# Notebook: a nanobody against the peptide deformylase surface

This target surface asks a binder to do several chemical jobs at once. Acidic side chains crowd one part of it, lysines line another, and between them lie greasy and aromatic patches beside a pocket walled by helices. A binder must set positive charge against the acids, negative charge against the lysines, and flat or oily side chains against the rest, all from one rigid scaffold.

The target is bacterial peptide deformylase, an enzyme that trims the formyl group from newly made proteins. The binder is a nanobody, a single antibody domain that reaches its target mainly through three loops, CDR1, CDR2 and CDR3. Structures and outcomes alike are computed, and no experiment stands behind them.

Target sequence: MFDLITYPNDILKQKTKDVKKVDKDIRKIVNEMKKIMKRNNGVGLAANQIGLDISIFIAESGNKILTFINPKILKFEGEKVLLEEGCLSLPNIWGKIKRYPKVEVEYLDLFGKKKKIKAQGFLAQIIQHEIDHLNGILFAEKAEKLYKIEEIDKQEALNK

Starting binder sequence: EVQLVESGGGLVQTGDSLRLSCAASGSTDGIFIMAWFRQAPGKQRELVARVKVWGRPEYADFAKVRFTISRDTAKQTVYLQMSSLRPEDTAVYYCAVGRNSFDYWGQGTQVTVSS

The predicted pose of the binder on its target:
């Protein structure tokens, strides 16, 4: 049973290792990542955020969750724009960071098949954020401005 | 200082859809959370939906299926798409935004759903 890891923790600063074989164990891990991301109301999650030193992230896109195994950005497109990000592993901060508006990414799917997509908008932002996680880079290290959050969720109760 | 202007309310029939808009202006830097609340006559104000800068939208149970909150960061605007409206959805709908809490509130827009 895995759970979300928050800063400080050294695994968040480590470059992950490529998945050698996409098998049933990898698919089981991805299912656990989806549960953890949903439970924490996240839009993306990298495997090292749950203590696994492997090159996998998941990202919301519309009403589905996409899985990216051994992802590699092939192309960045457009001029960087200043965007707003937070991080499940840095729950008390958010900030402004420059990201490319479009990226082309190559990855393996849950059956080990090579895929390529062109992403733009929020998905392109999530992809860049999560690949940084897989390289041991937290968004706060790249942000131009950071803001502190004082546990606002405890003040705004919602049904789960 | 932030000013919020809601629009899109009105009188509609059961089953109709409405899209509420909330435009934020002024010193909007640092706004982290945005939400819609509603208040029917004689009832307490209740959360409808909220969204953070970096997170999934969260909905009250009554809104989960029928309502969608979304945000246009470039225009500093938050939307509430309401579908399959029912008479019990009749209320004044308020937009609220803030940094650590809901510091700024709109004046509200009336939504009335007739049978």
């Amino acid at each position: 049973m895995f759970d979300l890891i928050t800063y400080p923790n050294d695994i968040l600063k480590q470059k992950t290792k490529d998945v050698k074989k996409v098998d049933k164990d990898i698919r089981k891990i991805v299912n656990e990542m989806k549960k953890i991301m949903k439970r924490n109301n996240g839009v993306g999650l990298a495997a090292n955020q749950i203590g696994l030193d492997i090159s996998i992230f998941i990202a919301e896109s519309g009403n589905k969750i996409l899985t990216f195994i051994n992802p590699k950005i092939l192309k960045f497109e457009g001029e960087k724009v200043l965007l707003e990000e937070g991080c499940l592993s840095l729950p008390n901060i958010w900030g402004k960071i420059k990201r490319y508006p479009k990226v082309e990414v190559e990855y393996l799917d849950l059956f080990g098949k090579k895929k390529k997509i062109k992403a733009q908008g929020f998905l392109a932002q999530i992809i860049q954020h999560e690949i940084d996680h897989l390289n041991g880079i937290l968004f706060a290290e790249k942000a131009e401005k950071l803001y502190k959050i004082e546990e606002i969720d405890k003040q705004e109760a919602l049904n789960k | 200082e932030v000013q919020l202007v809601e629009s899109g309310g009105g009188l509609v029939q059961t089953g109709d859809s409405l899209r509420l808009s909330c435009a934020a202006s002024g010193s909007t830097d640092g706004i982290f959370i945005m939400a819609w609340f509603r208040q029917a006559p004689g009832k307490q104000r209740e959360l409808v939906a909220r969204v953070k800068v970096w997170g999934r939208p969260e909905y009250a149970d009554f809104a989960k299926v029928r309502f969608t909150i979304s945000r246009d960061t470039a225009k500093q605007t938050v939307y509430l798409q309401m579908s399959s409206l029912r008479p019990e959805d009749t209320a004044v709908y308020y937009c609220a935004v803030g940094r650590n809490s809901f510091d700024y509130w709109g004046q509200g827009t009336q939504v009335t759903v007739s049978s």

Residues are numbered sequentially along each chain, not by an antibody scheme. In the starting model, CDR2 does much of the work. Binder Trp54 sits among target Val43, Glu85, Gly86, Phe122, Gln125, Ile126 and His129, and its side chain hydrogen-bonds to the backbone of Gly86. In CDR1, binder Asp29 forms salt bridges with target Lys96 and Lys145. In the framework, binder Arg71 pairs with target Glu84. This design is the first baseline.

## Trial 1: isoleucine 31 to tryptophan, isoleucine 33 to leucine, valine 53 to arginine, arginine 56 to serine

Two edits fall in CDR1, where Ile31 only grazes target Trp94 and Ile33 has no lasting contact. Two fall in CDR2. Val53 lies against target Glu84, Glu85 and Trp94, while Arg56 forms a salt bridge with target Glu60, shares a backbone hydrogen bond with Asn41 and covers Lys38.

The variant comes out far behind in the prediction, and the baseline stands. The binder is no longer placed with confidence, so there are no new contacts to read. Serine cannot replace arginine's charge opposite Glu60, which may contribute, but four edits moved together.

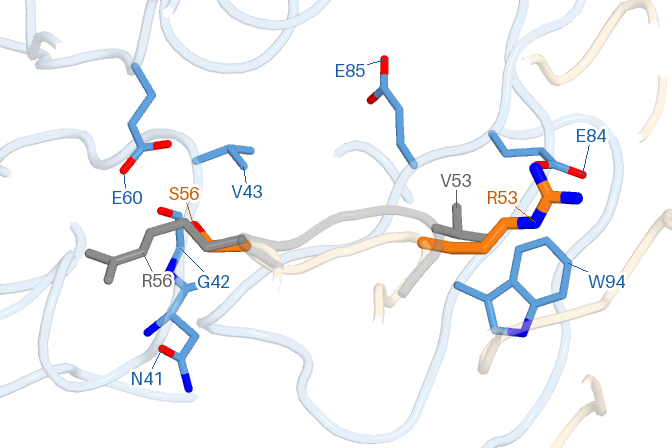
Arginine 56 to serine and valine 53 to arginine, with the variant laid onto the earlier design's pose: old side chains gray, new ones orange, and target residues, including Glu60, Glu84 and Trp94, blue. The close-ups each come from a single predicted structure, whose polar contacts are dashed; the text goes by what most predictions agree on, which may be fewer bonds.

## Trial 2: glycine 55 to methionine

Gly55 sits in CDR2 between Trp54 and Arg56. Having no side chain, it only brushes target Asn41 and Val43.

This single edit comes out far ahead in the prediction and becomes the new baseline. Met55 still touches lightly, now reaching Asn40 as well as Asn41 and Val43, and binder Thr73 settles against target Glu84. Methionine offers more surface than glycine, which probably helps, though such small contact changes do not explain so large a gain.

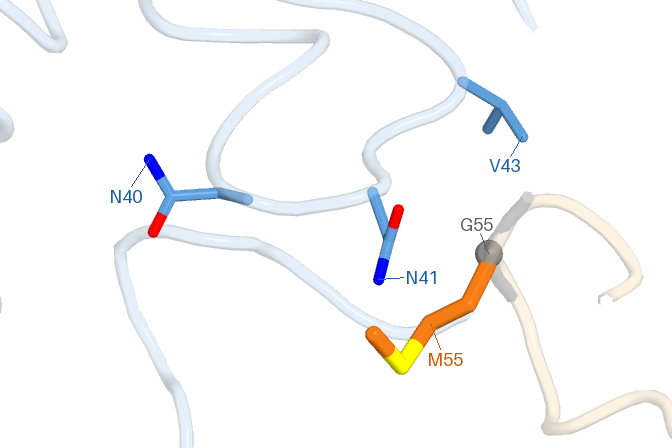
Glycine 55 to methionine, near target Asn40, Asn41 and Val43.

## Trial 3: phenylalanine 32 to isoleucine

Phe32, in CDR1, rests its ring against target Trp94 and Ile149. The edit keeps an oily side chain but takes away the aromatic ring.

The variant comes out behind in the prediction, by a plain margin, and the baseline is unchanged. Ile32 still meets both Trp94 and Ile149. Around it, Asp29 loses its packing against target Tyr147 and Thr73 leaves Glu84, while Arg99 gains contact with Tyr147. The likely reason is that isoleucine gives Trp94 a smaller, non-aromatic partner.

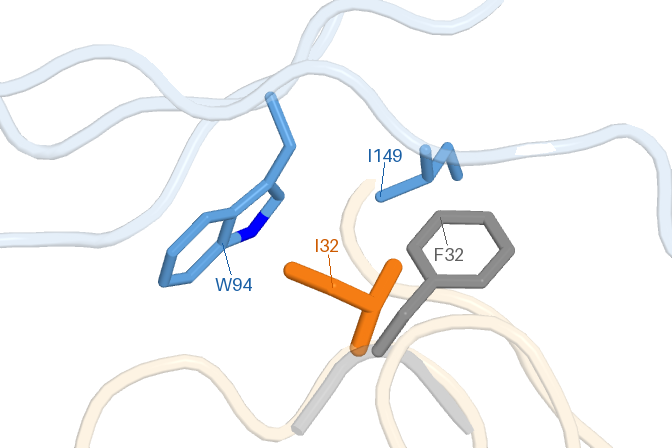
Phenylalanine 32 to isoleucine, near target Trp94 and Ile149.

## Trial 4: aspartate 103 to glutamine

Asp103 is in CDR3 but makes no lasting contact with the target. The edit swaps a negative charge for a neutral polar group.

In the prediction the variant comes out neither ahead nor behind, and the baseline is kept. Gln103 makes no lasting contact either, which fits a position that plays little direct part in the interface.

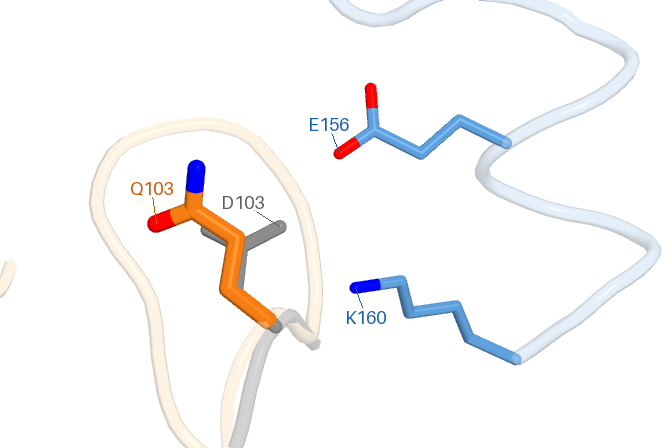
Aspartate 103 to glutamine, with target Glu156 and Lys160 drawn.

## Trial 5: aspartate 29 to tyrosine, glycine 30 to tyrosine, isoleucine 31 to threonine, phenylalanine 32 to aspartate

Here a whole stretch of CDR1 changes. Asp29 holds salt bridges with target Lys96 and Lys145 and a hydrogen bond to Tyr147. Gly30 and Ile31 make only glancing contacts, Gly30 with Trp94 and Tyr147, Ile31 with Trp94. Phe32 covers Trp94 and Ile149.

The prediction puts this variant far behind, and the baseline holds. Confidence in the binder's placement is lost. A plausible reading is that the lysines lose their acidic partner while a charge arrives where Trp94 and Ile149 had an aromatic one, but the edits cannot be separated.

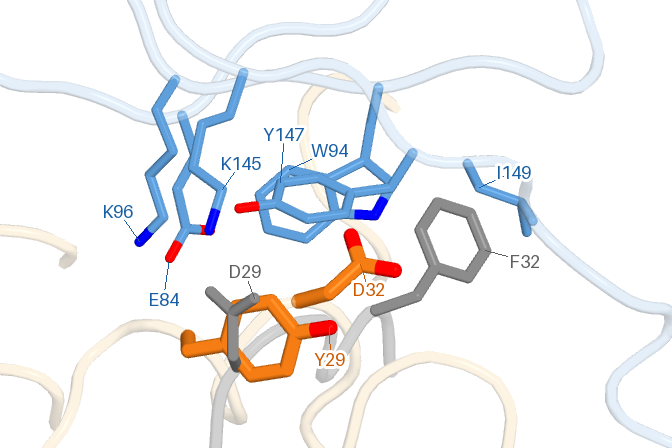
Aspartate 29 to tyrosine and phenylalanine 32 to aspartate, near target Trp94, Lys96, Lys145, Tyr147 and Ile149.

## Trial 6: methionine 55 to glycine, arginine 99 to leucine, asparagine 100 to serine, serine 101 to arginine

Methionine 55 goes back to glycine, and three neighbors in CDR3 change with it. Arg99 has no lasting contact in the baseline, Asn100 lies against target Glu150, and Ser101 skims Ile152.

The result comes out far behind in the prediction, so the baseline remains. No reliable pose is left to inspect. Losing Met55 would be expected to cost much by itself, given trial 2. Yet the starting design also had Gly55 and kept a readable pose, so the CDR3 edits, as a group, probably add harm.

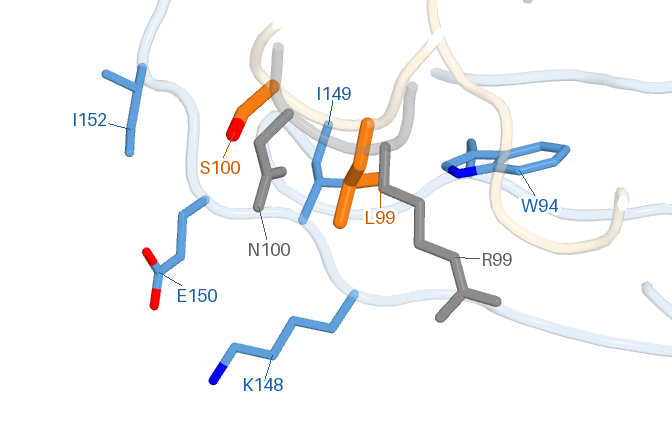
Asparagine 100 to serine and arginine 99 to leucine, near target Trp94, Lys148, Ile149, Glu150 and Ile152.

## Trial 7: valine 53 to threonine, methionine 55 to glycine

Both edits are in CDR2. Val53 lies against target Glu84, Glu85 and Trp94, and Met55 lightly touches Asn40, Asn41 and Val43.

Again the variant comes out far behind in the prediction, and the baseline does not move. The modelled placement is too uncertain for contacts to be compared. This variant is the starting design plus Thr53, and the starting design kept its pose, so threonine appears to do damage of its own. It is more polar than valine, which may suit the neighborhood of Trp94 less well.

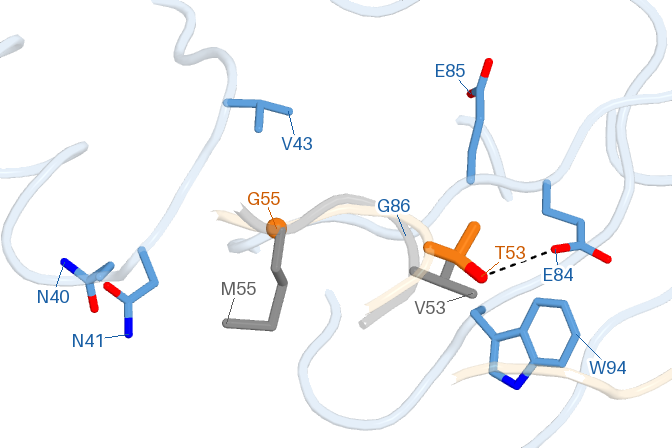
Valine 53 to threonine and methionine 55 to glycine, near target Asn41, Val43, Glu84, Glu85 and Trp94.

## Trial 8: phenylalanine 32 to isoleucine, serine 101 to threonine

The CDR1 edit from trial 3 returns, joined by a small change in CDR3. Phe32 rests on target Trp94 and Ile149, and Ser101 skims Ile152.

The pair comes out behind in the prediction, plainly rather than drastically, and the baseline carries on. Ile32 and Thr101 keep their predecessors' neighbors, but the whole pose shifts. Met55 finds target Leu88, Glu58 hydrogen-bonds to Asn41, Arg99 meets Ile149, and Thr73 loses Glu84. Since Ile32 alone also fell behind, the missing aromatic ring may account for much of this; the effect of Thr101 stays unresolved.

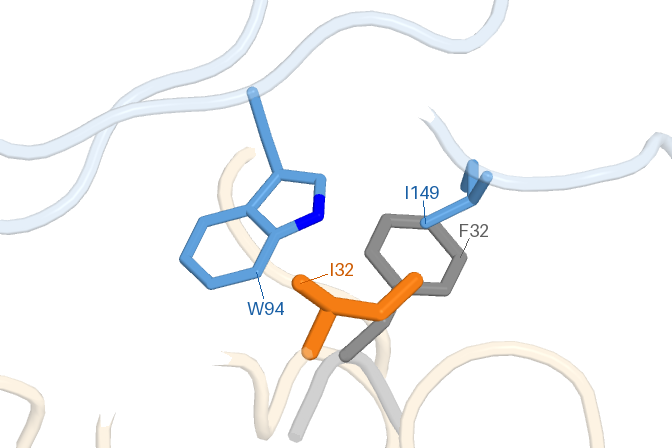
Phenylalanine 32 to isoleucine, near target Trp94 and Ile149.

## Trial 9: aspartate 29 to leucine, isoleucine 31 to threonine, valine 53 to proline, arginine 56 to isoleucine

These edits span CDR1 and CDR2. Asp29 pairs with target Lys96 and Lys145, Ile31 grazes Trp94, Val53 covers Glu84, Glu85 and Trp94, and Arg56 holds its salt bridge with Glu60 and its backbone hydrogen bond with Asn41.

The combination comes out far behind in the prediction, leaving the baseline in place. The model cannot settle on a pose. Two charged residues with opposite-charge partners become oily, a likely cost, though no edit can be singled out.

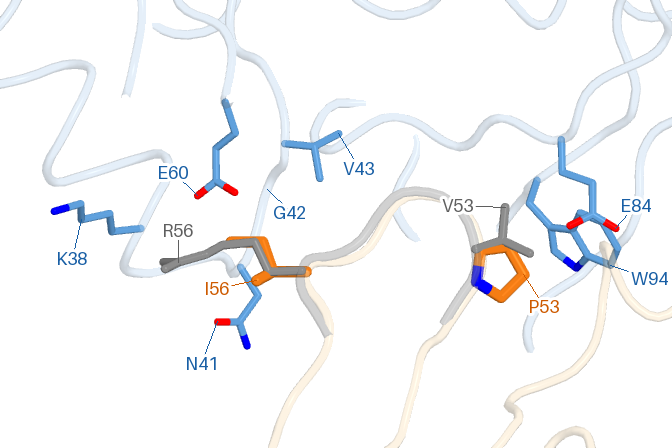
Arginine 56 to isoleucine and valine 53 to proline, with the variant laid onto the earlier design's pose, near target Asn41, Glu60, Glu84 and Trp94.

## Trial 10: glycine 30 to leucine, phenylalanine 32 to tyrosine

Gly30 makes slight contact with target Trp94 and Tyr147, and Phe32 rests on Trp94 and Ile149. The second edit keeps the ring and adds a hydroxyl.

Baseline and variant come out level in the prediction, so the baseline is retained. Tyr32 keeps both of Phe32's neighbors, while Leu30 has no lasting contact. Asp29 loses its salt bridges with Lys96 and Lys145 and its hydrogen bond to Tyr147, and binder Thr28 moves against Trp94 and Tyr147. The new packing may offset the lost charge pairing.

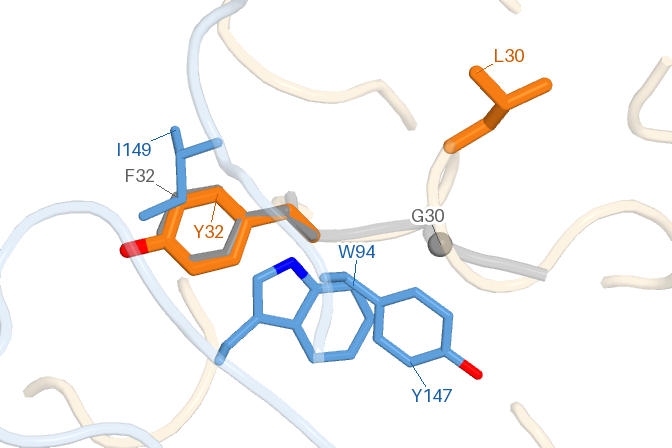
Phenylalanine 32 to tyrosine and glycine 30 to leucine, near target Trp94, Tyr147 and Ile149.

## Trial 11: phenylalanine 32 to glutamine, valine 53 to leucine, arginine 56 to tyrosine, asparagine 100 to glutamate

All three loops change. Phe32 covers target Trp94 and Ile149, Val53 sits by Glu84, Glu85 and Trp94, Arg56 pairs with Glu60, and Asn100 lies against Glu150.

This one comes out far behind in the prediction, and the baseline survives. The binder's position becomes uncertain. Glu100 would bring negative charge near the target's own Glu150, and Tyr56 cannot form arginine's salt bridge; either could contribute, but the trial does not say which matters.

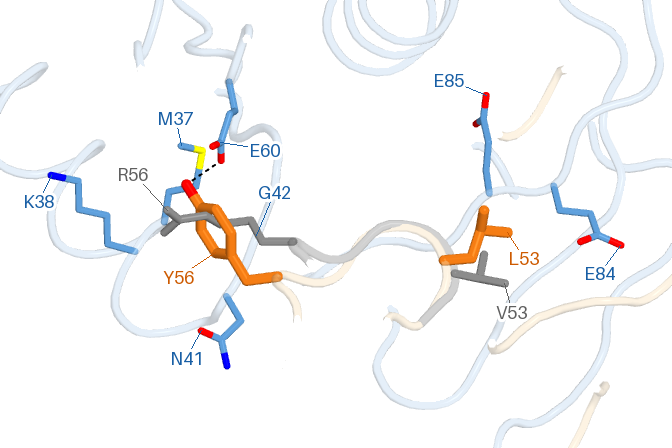
Arginine 56 to tyrosine and valine 53 to leucine, near target Asn41, Glu60, Glu84 and Glu85.

## Trial 12: glycine 30 to alanine, arginine 56 to glutamate, serine 101 to isoleucine, aspartate 103 to histidine

Arg56 is the best-connected residue here, with its salt bridge to target Glu60 and backbone hydrogen bond with Asn41. Gly30 and Ser101 make only slight contacts, and Asp103 makes none that lasts.

The variant comes out far behind in the prediction, and the baseline stays. No dependable pose emerges. The edit at position 56 reverses the charge facing Glu60, so repulsion is a reasonable suspect, though three other edits came with it.

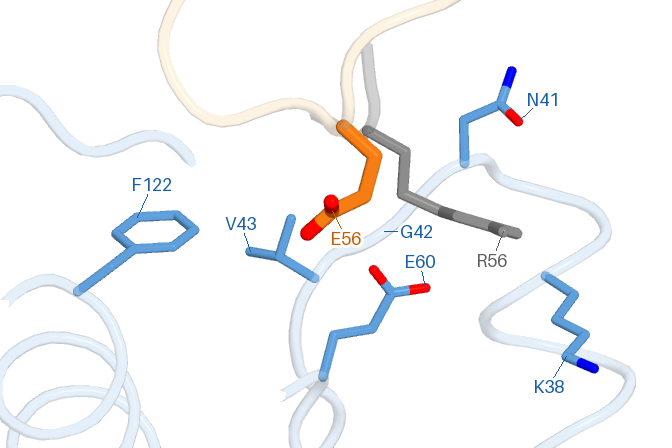
Arginine 56 to glutamate, with the variant laid onto the earlier design's pose, near target Lys38, Asn41, Val43 and Glu60.

## Trial 13: asparagine 100 to glycine, tyrosine 104 to methionine

Both edits are in CDR3. Asn100 lies against target Glu150, while Tyr104 has no lasting contact.

The pair comes out ahead in the prediction, by a plain margin, and becomes the new baseline. Gly100 touches lightly but widely, along Ile149, Glu150, Glu151, Ile152 and Glu156. Met104 remains without lasting contact. A smaller residue at 100 may let the loop sit closer, but the contacts are faint and neither edit was tried alone.

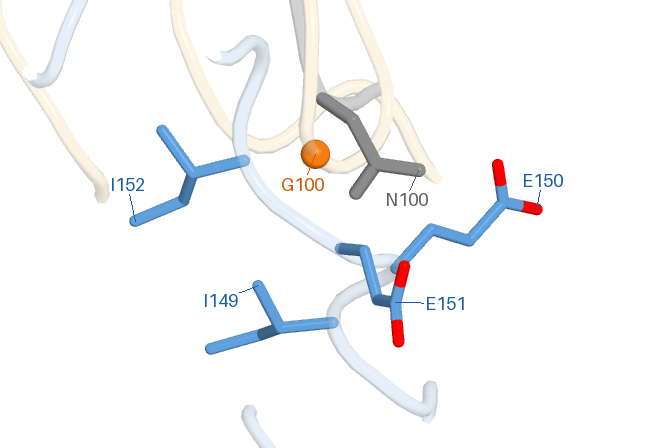
Asparagine 100 to glycine, near target Ile149, Glu150, Glu151 and Ile152.

## Trial 14: glycine 30 to serine, phenylalanine 32 to tyrosine, isoleucine 33 to valine, glutamate 58 to glutamine

Gly30 just meets target Trp94 and Tyr147, Phe32 rests on Trp94 and Ile149, and Ile33 has no lasting contact. In CDR2, Glu58 now lies against Asn41.

The set comes out ahead in the prediction, again plainly, and all four edits carry forward in the new baseline. Ser30 packs against Tyr147, Tyr32 and Gln58 keep their predecessors' neighbors, and Val33 stays out of contact. Elsewhere, Arg99 forms a salt bridge with Glu150. That added charge pairing is a likely help, but the share owed to each edit is unknown.

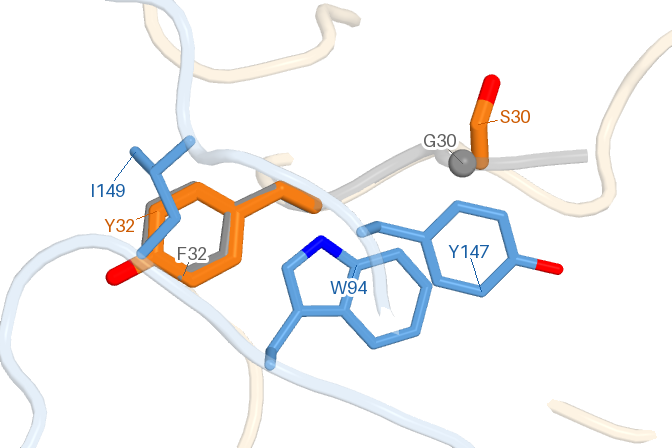
Phenylalanine 32 to tyrosine and glycine 30 to serine, near target Trp94, Tyr147 and Ile149.

## Trial 15: serine 30 to threonine

Ser30, newly placed in CDR1, packs against target Tyr147. Threonine keeps the hydroxyl and adds a methyl group.

The two come out even in the prediction, and the baseline keeps its serine. Thr30 packs against Tyr147 just as Ser30 does, in line with how alike the two side chains are.

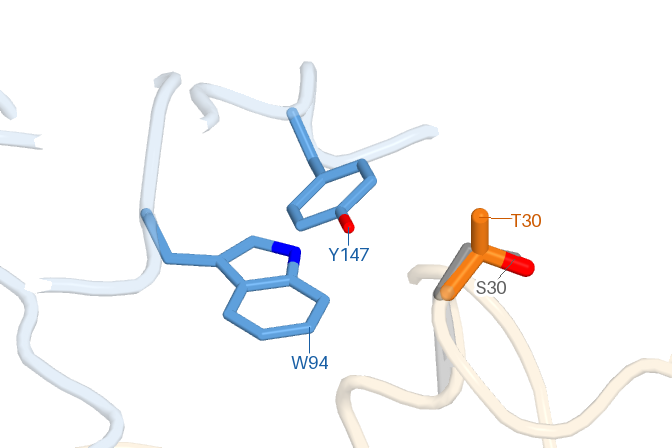
Serine 30 to threonine, near target Trp94 and Tyr147.

## Trial 16: serine 101 to glycine

Ser101, in CDR3, is now well engaged. It shares a backbone hydrogen bond with target Glu150, packs against Glu151 and Ile152, and its side chain hydrogen-bonds to the backbone of Ile152.

The variant comes out about level in the prediction, and the baseline keeps Ser101. Gly101 only skims Glu150 and Glu156. The contacts thin out without a matching drop, which they do not explain.

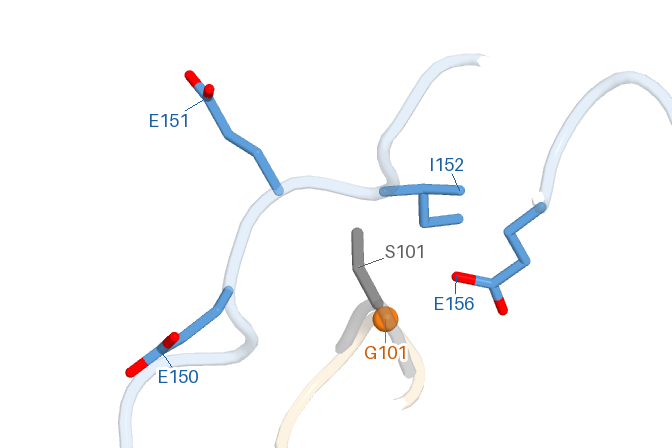
Serine 101 to glycine, near target Glu150, Glu151, Ile152 and Glu156.

## The final design

The best design overall is the baseline set in trial 14, which comes out far ahead of the starting design in the prediction. It carries Ser30, Tyr32, Val33, Met55, Gln58, Gly100 and Met104.

Final binder sequence: EVQLVESGGGLVQTGDSLRLSCAASGSTDSIYVMAWFRQAPGKQRELVARVKVWMRPQYADFAKVRFTISRDTAKQTVYLQMSSLRPEDTAVYYCAVGRGSFDMWGQGTQVTVSS

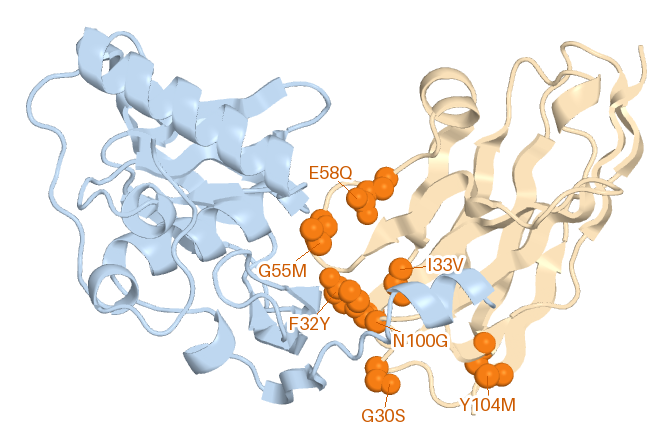
The whole final complex, with the target pale blue, the binder pale orange, and the side chains that differ from the start shown as orange spheres.

## What this target wants from a binder

The predictions favor a CDR2 that stays close to its original chemistry. Trp54 fills the pocket around Phe122, Ile126 and His129 throughout and was never varied. Position 53 favors valine beside Glu84, Glu85 and Trp94: arginine, threonine, proline and leucine all appeared in variants that fell far behind, though always with other edits. Position 56 favors arginine opposite Glu60. Serine, isoleucine, tyrosine and glutamate fared badly there, also in company. Position 55 gives the clearest lesson, since methionine in place of glycine brought a large predicted gain by itself.

In CDR1, position 32 favors an aromatic side chain against Trp94 and Ile149. Isoleucine alone fell behind, while tyrosine appeared in one level variant and one that moved ahead. Asp29 suits the lysines at 96 and 145, yet one variant lost those salt bridges and stayed level, so they may not be essential. At position 30, serine and threonine look interchangeable.

In CDR3, Arg99 can pair with Glu150, and a glycine at 100 belongs to a favored pair of edits. Position 101 tolerates glycine, and position 103 tolerates glutamine.

What the predictions advise avoiding is acidic side chains facing Glu60 or Glu150, the loss of the ring at 32, and wholesale changes to residues that already hold the interface. The first of these rests on combined edits and on general charge chemistry, so it is the least certain.